# Designing a nanobody against adenosylmethionine decarboxylase

Target, adenosylmethionine decarboxylase from Hyphomicrobiales: MNNARFLTDSRRIIKALRQASKDAHANLLAVHHHIFTPDGGVTAFALLAESHISIHTWPESSYAALDIFMCGACDPLACLPALTSALLPSRLVITRVMRGIASCEALALASD

Starting nanobody: EVQLVESGGGLVQAGGSLRLSCVASGIILRDHVIAWYRQPPGNERDWVATIDSRRAAYADSVKGRFTVSRDNAKNTLYLQMNSLEPEDTATYYCWDLNNNIWGQGTLVTVSS

A model of the two together, with the target as the first chain:
Amino acid sequence: MNNARFLTDSRRIIKALRQASKDAHANLLAVHHHIFTPDGGVTAFALLAESHISIHTWPESSYAALDIFMCGACDPLACLPALTSALLPSRLVITRVMRGIASCEALALASD
Amino acid sequence: EVQLVESGGGLVQAGGSLRLSCVASGIILRDHVIAWYRQPPGNERDWVATIDSRRAAYADSVKGRFTVSRDNAKNTLYLQMNSLEPEDTATYYCWDLNNNIWGQGTLVTVSS
Repeated sequence: MNNARFLTDSRRIIKALRQASKDAHANLLAVHHHIFTPDGGVTAFALLAESHISIHTWPESSYAALDIFMCGACDPLACLPALTSALLPSRLVITRVMRGIASCEALALASD
Repeated sequence: EVQLVESGGGLVQAGGSLRLSCVASGIILRDHVIAWYRQPPGNERDWVATIDSRRAAYADSVKGRFTVSRDNAKNTLYLQMNSLEPEDTATYYCWDLNNNIWGQGTLVTVSS
């Protein structure tokens, strides 16, 4: 189960995006977010050099989906602790996708 | 039921080495993303390392000194800690990110 109070906590989510970027040694360029009415769902996006992290929460469904896309020397595995700690899902499905010739990797995370 | 049990903690002199174990039951460790965290006395838990089926990622404070490895036959994760320093003193925990399950922890004390 996802913790519903964390799914609407945009400040906690943004802090997690910054920490995950730091842990992966990614070059953080910008962080943007939007809070949706009436349920308080958050979409947040970390723009990184050649990479990105996105988070979408649906408090009304107790659901969150995250994407970590990284190329080069950055390792999306290093992002997981901060992001998982911010949402504390009771179960987490992690899917790995390798992309392209440039050795980019995406981790798609969904609360279950 | 999923259970993680850490062991191997103790008192060690600065510069010394120690190997911690995390024994898992109720899961196949290889199929999960597992992290080591530590909690220094009076402080929050800090990320140490994360491992999946292919590789490990490390926090900057431990890179080059700590190594995570796995023995799949024993369903056990290891944390090899070398060149220990007093600031490494903490209770060390393993955490199954897929199920949000923590072990009970094992205390490491590094004397100066």

The site includes a largely nonpolar helical surface of the target (Leu77, Ala78, Leu80, Pro81 and Thr84) and the strand residues Leu92 and Ile94. Target Asp75, Arg96 and Glu105 form a charged patch, and Pro89, Ser90 and Arg91 lie in a loop. The nanobody engages this site with its framework and its three binding loops, CDR1 to CDR3.

Every structure and binding outcome described here is a computational prediction, not a measurement. Numbering runs sequentially along each chain, and residues belong to the nanobody unless labelled as the target's. Each mutant is made from and compared with the best design so far, initially the starting nanobody. Its replacements carry forward only if the modelled interaction gets stronger.

## The charged patch and its surroundings

The first mutant combines V33I in CDR1 with R54V and R55E in CDR2. Val33 touches target Leu80 and Ile94, Arg54 lies against the similarly charged target Arg96, and Arg55 forms salt bridges with target Asp75 and Glu105. The modelled interaction gets much weaker, with no reliable placement of the nanobody. Glutamate at 55 may be repelled by the acids that attracted arginine.

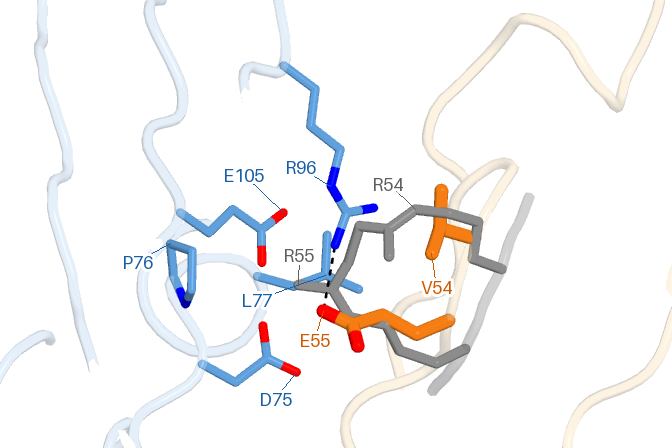
R55E and R54V near target Asp75, Arg96 and Glu105, with old side chains gray, new ones orange and target residues blue. In every panel, a dashed line is a polar contact in that particular model; a bond that most other predictions lack is treated as absent in the text.

R54W is next paired with N98D in CDR3, where Asn98 hydrogen-bonds to the backbone of target Leu92. The result is a far weaker modelled interaction and an uncertain pose. Aspartate cannot donate a side-chain hydrogen bond as asparagine can, though the bulky tryptophan could equally be responsible.

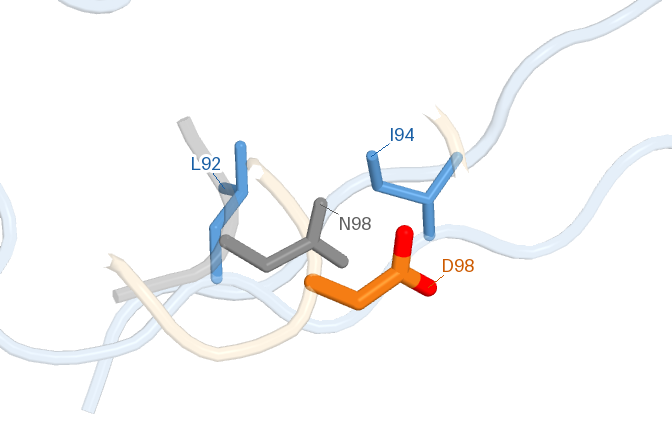
N98D beside target Leu92 and Ile94.

D52Q, N98S and N100Y alter the contacts with target Leu77, Leu92 and the Pro89–Ser90 loop, respectively. The modelled interaction weakens sharply. Without a dependable structure, the replacements cannot be told apart.

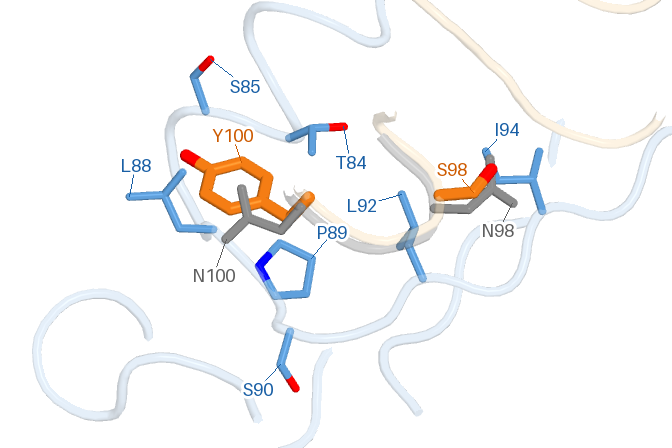
N100Y and N98S near target Pro89, Ser90 and Leu92, with the mutant superposed on the earlier pose.

V33A shortens the side chain touching target Ile94, while R54K and R55F replace the arginines at the charged patch. Again the modelled interaction is much weaker and the pose unresolved. Lysine preserves the charge at 54, but phenylalanine at 55 offers the target's acids no polar partner, a plausible cost.

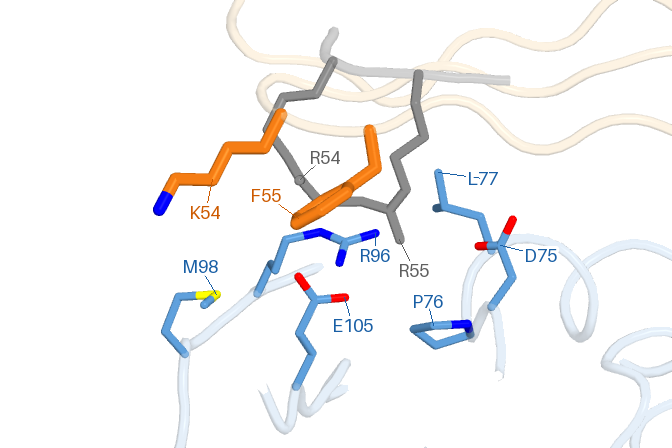
R55F and R54K near target Asp75, Arg96 and Glu105.

T50S removes a methyl group from a CDR2 residue touching target Leu77, and R54Y puts a ring beside target Arg96. This mutant has a far weaker modelled interaction and no trustworthy pose. Evidently, removing a positive charge near that arginine does not guarantee a gain.

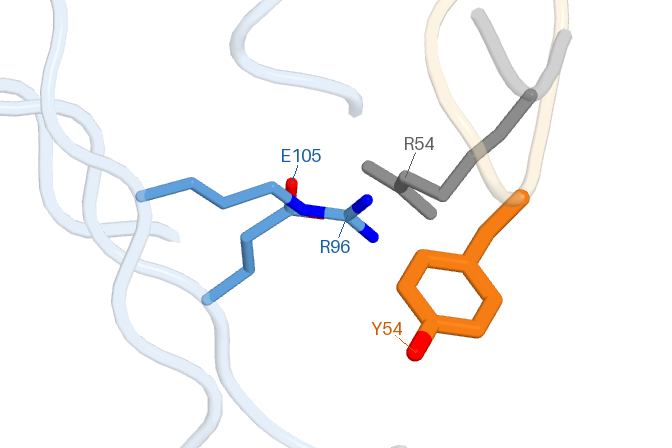
R54Y near target Arg96 and Glu105.

R54H and N100Y introduce rings at opposite ends of the site, where the old residues meet target Arg96 and Pro89–Ser90. The modelled interaction becomes much weaker, leaving no credible contacts to explain why.

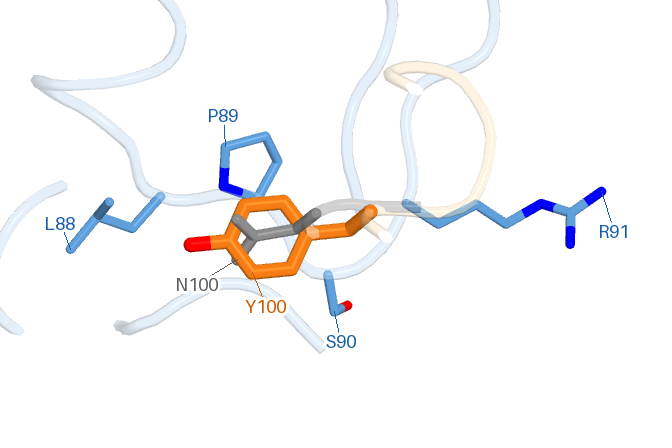
N100Y beside target Leu88 to Arg91.

T50W, R55L and N98I put hydrophobic side chains in place of polar ones that contact target Leu77, Asp75 and Leu92, respectively. A large weakening of the modelled interaction follows, and the placement is uncertain. Tryptophan may crowd the helix, while leucine and isoleucine give up polar bonds.

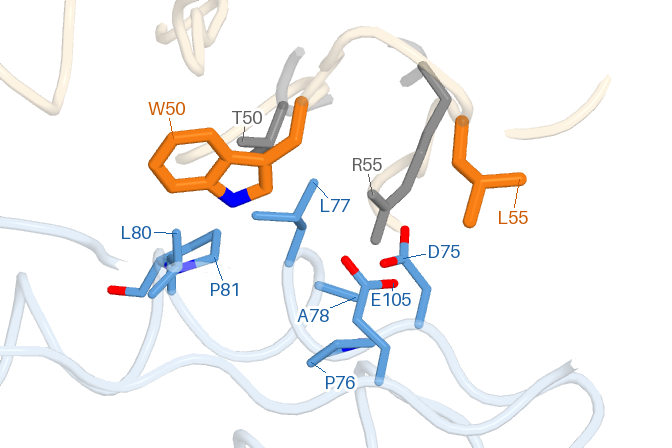
R55L and T50W near target Asp75, Leu77 and Pro81.

D31L changes a CDR1 residue with no consistent target contact. It comes with R55S and N98L, at the positions bonded to target Asp75 and Leu92. The modelled interaction is far weaker, with no settled pose. Disturbing both polar attachments together may be too costly.

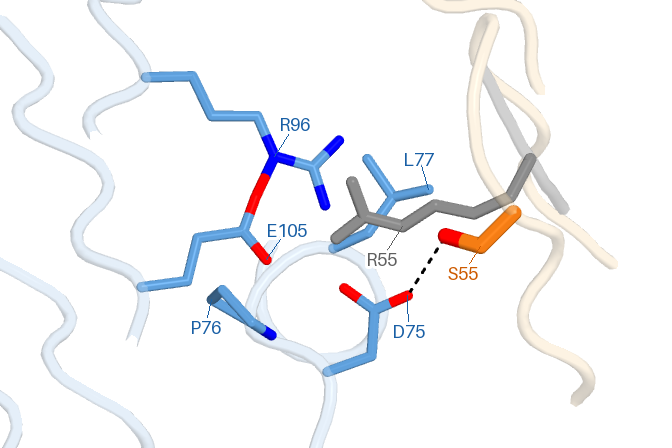
R55S near target Asp75, Arg96 and Glu105.

## The target loop and the helical surface

N99Y and N100Y both lie in CDR3, where Asn99 grazes target Ser90 and Arg91 and Asn100 rests against target Pro89 and Ser90. The modelled interaction gets much weaker. No reliable pose emerges, but adjacent tyrosines may be too bulky for this loop.

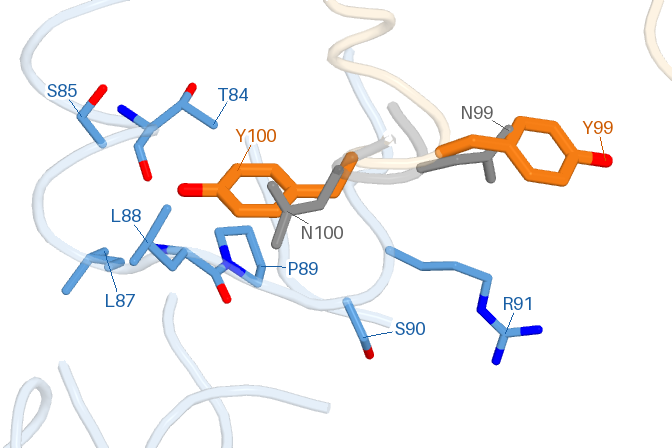
N100Y and N99Y near target Pro89, Ser90 and Arg91, with the mutant superposed on the earlier pose.

In CDR2, D52F and A56S replace an aspartate lying against target Leu77 and an alanine that only brushes it. The pair greatly weakens the modelled interaction and leaves the pose in doubt. Phenylalanine is chemically compatible with leucine, but may lack room here.

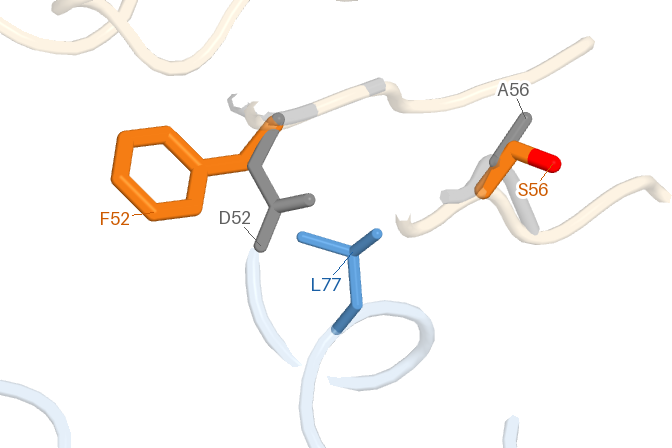
D52F and A56S beside target Leu77, with the mutant superposed on the earlier pose.

D52R and A56V change the same neighbours of target Leu77. Here too the modelled interaction is much weaker, without a convincing placement. Reversing the charge at 52 could bring repulsion from target Arg96.

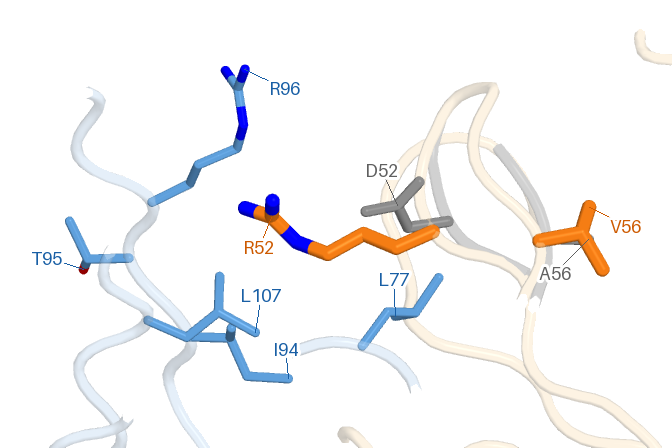
D52R and A56V near target Leu77, Ile94 and Arg96, with the mutant superposed on the earlier pose.

## The two ends of the site

R54E reverses the charge facing target Arg96, and N100Y enlarges the residue against target Pro89 and Ser90. The modelled interaction weakens greatly, and the pose is unreliable. Any new attraction fails to compensate, perhaps because target Glu105 is also nearby or because Tyr100, so far seen only in losing mutants, fits poorly.

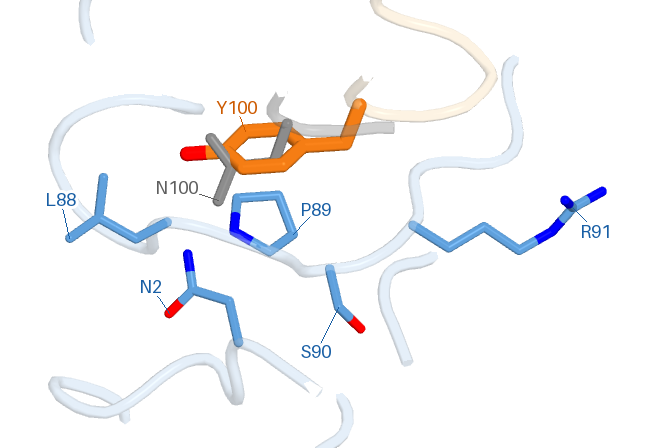
N100Y near target Pro89, Ser90 and Arg91.

V33I, R55S and N99K change the residues at target Leu80 and Ile94, at the acidic pair, and at the edge of the target loop. The modelled interaction gets weaker, though a pose is retained. Ile33 adds contact with target Leu77, Asp52 reaches target Arg96, and Lys99 finds no steady partner. Ser55 hydrogen-bonds to target Asp75, but the salt bridges at 55 disappear, as do the Leu97 contact with target Thr84 and the Asn98 side-chain bond to target Leu92. These losses may outweigh the gains.

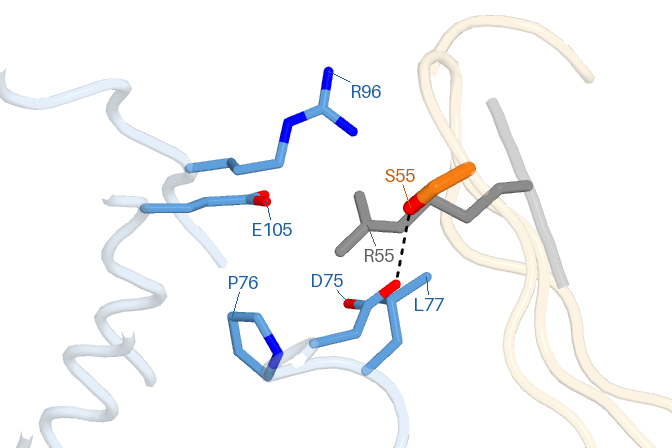
R55S beside target Asp75, Leu77 and Glu105.

I51L alters a CDR2 residue in glancing contact with target Leu77, while N98F and N100I replace the asparagines at target Leu92 and Pro89–Ser90. The outcome is a much weaker modelled interaction with no dependable pose. Nonpolar side chains may suit this stretch of exposed target backbone poorly.

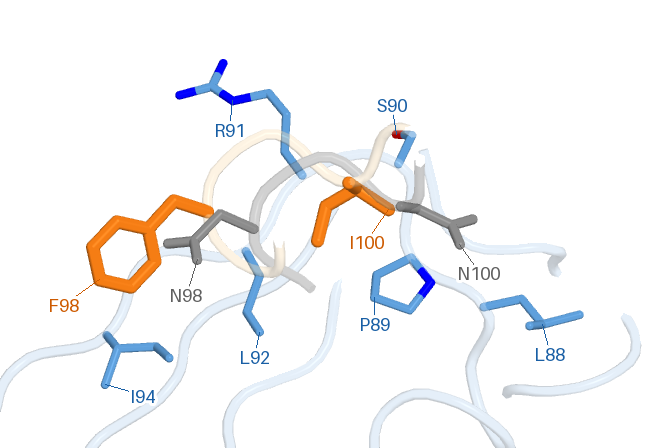
N100I and N98F near target Pro89, Ser90, Leu92 and Ile94.

T50W, R54A and N100L replace residues touching target Leu77, Arg96 and Pro89–Ser90, respectively. The modelled interaction is far weaker. The structure is too uncertain to separate possible crowding at 50 from lost contacts elsewhere.

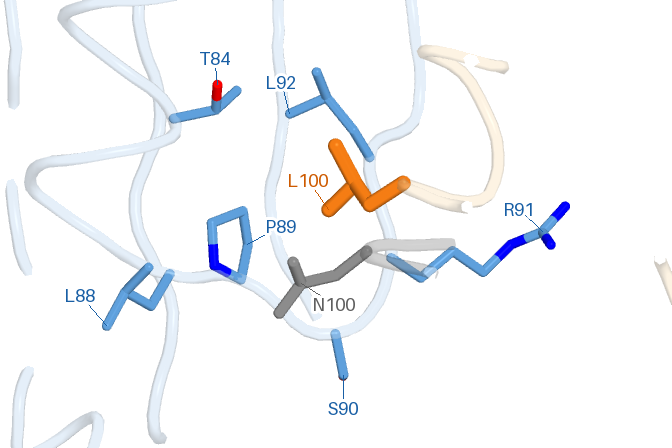
N100L near target Pro89, Ser90 and Leu92.

## CDR3 on the helix and CDR2 at the charged patch

R54Q neutralizes the residue against target Arg96, and L97A trims a CDR3 leucine that covers target Leu80 and Thr84. The modelled interaction becomes weaker. Gln54 still touches target Arg96, but Ala97 only skims target Leu92 and Ile94, and Asn98 loses its side-chain bond. Uncovering the helix is a likely cost.

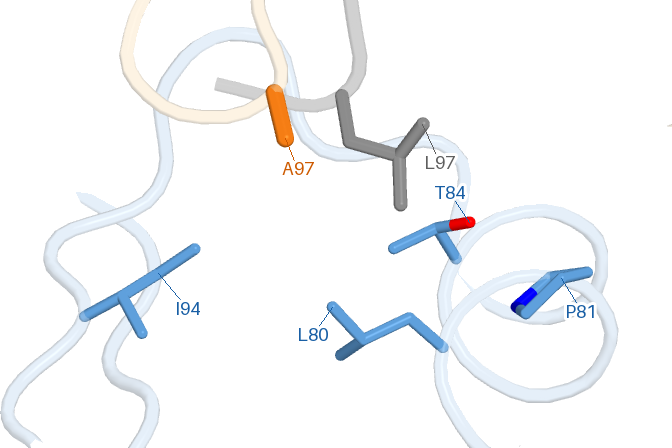
L97A near target Leu80, Pro81, Thr84 and Ile94.

R55H replaces the arginine that bridges target Asp75 and Glu105 while lying near target Arg96. It comes with W95Y, at a CDR3 position touching target Thr84. The modelled interaction gets stronger, making this the best design so far. His55 hydrogen-bonds to target Asp75 and lies against it and target Leu77, whereas Tyr95 has no steady contact. Arg54 gains contact with target Met98, and Asn98 with target Ile94, although the Asn98 side-chain bond and the Leu97 contact with target Thr84 are lost.

Salt bridges from 55 are therefore dispensable. Histidine may help by combining a hydrogen bond with more contact surface than serine and less charge than arginine, but its contribution cannot be separated from that of Tyr95.

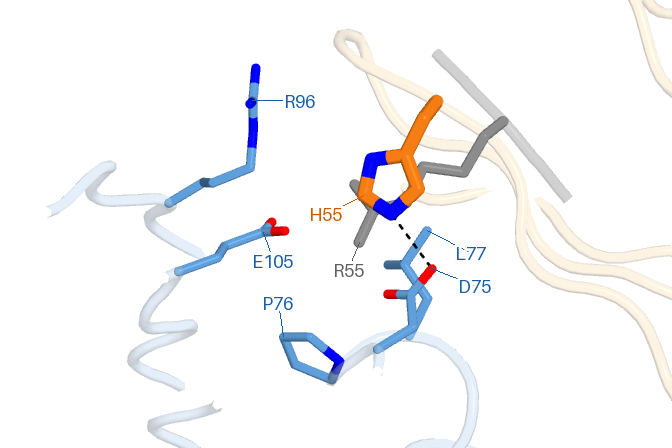
R55H among target Asp75, Leu77, Arg96 and Glu105.

D52V and R54Y are made on this new background, in which Asp52 forms a salt bridge with target Arg96 and Arg54 forms one with target Glu105. The modelled interaction gets much weaker. The nanobody adopts a different pose, with Val52 against target Leu80 and Pro81 and Tyr54 lacking a steady partner. The charged pair probably helps to orient CDR2.

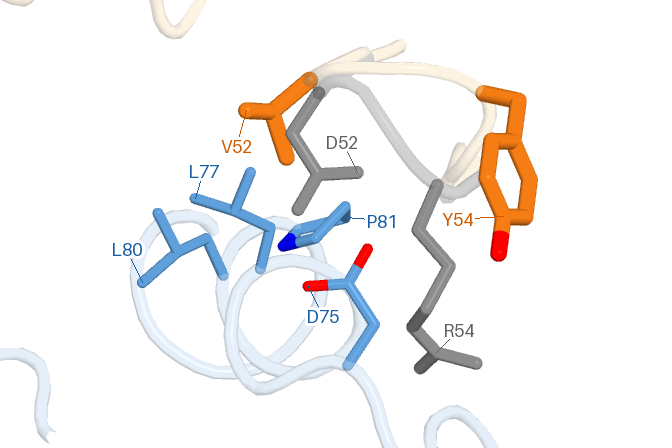
D52V and R54Y with target Asp75, Leu77, Leu80 and Pro81, the previous nanobody superposed on the new pose.

S53W, L97Y and N99S replace a CDR2 serine hydrogen-bonded to target Arg96, the leucine on target Leu80, and the asparagine grazing the target loop. This mutant strengthens the modelled interaction and is kept. Trp53 lies against target Arg96, which gains a hydrogen bond from His55 and loses its direct contact with Arg54. Tyr97 spans target Leu80 and Thr84, while Ser99 just brushes target Ser90. Aromatic rings associate well with arginine and can cover more of a helix, so either may contribute, though neither is tested alone.

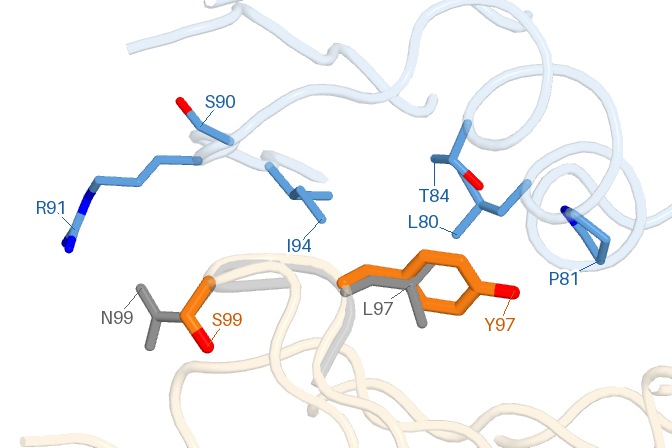
L97Y and N99S near target Leu80, Thr84 and Ser90.

## What the target wants from a binder

The best design overall carries S53W, R55H, W95Y, L97Y and N99S. Its modelled interaction is stronger than that of the starting nanobody, and its interface is predicted with moderate confidence.

Final nanobody: EVQLVESGGGLVQAGGSLRLSCVASGIILRDHVIAWYRQPPGNERDWVATIDWRHAAYADSVKGRFTVSRDNAKNTLYLQMNSLEPEDTATYYCYDYNSNIWGQGTLVTVSS

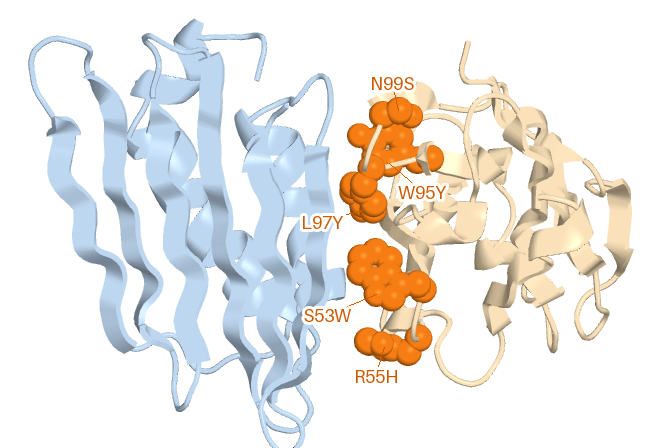
The final complex, with the target pale blue, the nanobody pale orange and the changed side chains as orange spheres.

At the charged patch, the predictions favor an acid at 52 and an aromatic ring at 53 for target Arg96, arginine at 54 against target Met98, and histidine at 55 to bond with target Asp75. On the nonpolar surface they favor a large side chain at 97 over target Leu80 and Thr84, supported by Val33 on target Ile94, Trp47 on target Ala78 and Pro81, and compact Thr50 and Ala57 on target Leu77. Polar residues complete the interface: Asn98 pairs backbone to backbone with target Leu92, Asn100 bonds to the backbone of target Pro89, and framework Asp60 bonds to target His25.

The predictions disfavor tryptophan at 50, acidic or purely hydrophobic residues at 55, alanine at 97, and the replacements tried for Asp52, Arg54, Asn98 and Asn100. Because every mutant changes several residues together, these preferences describe combinations more securely than individual side chains.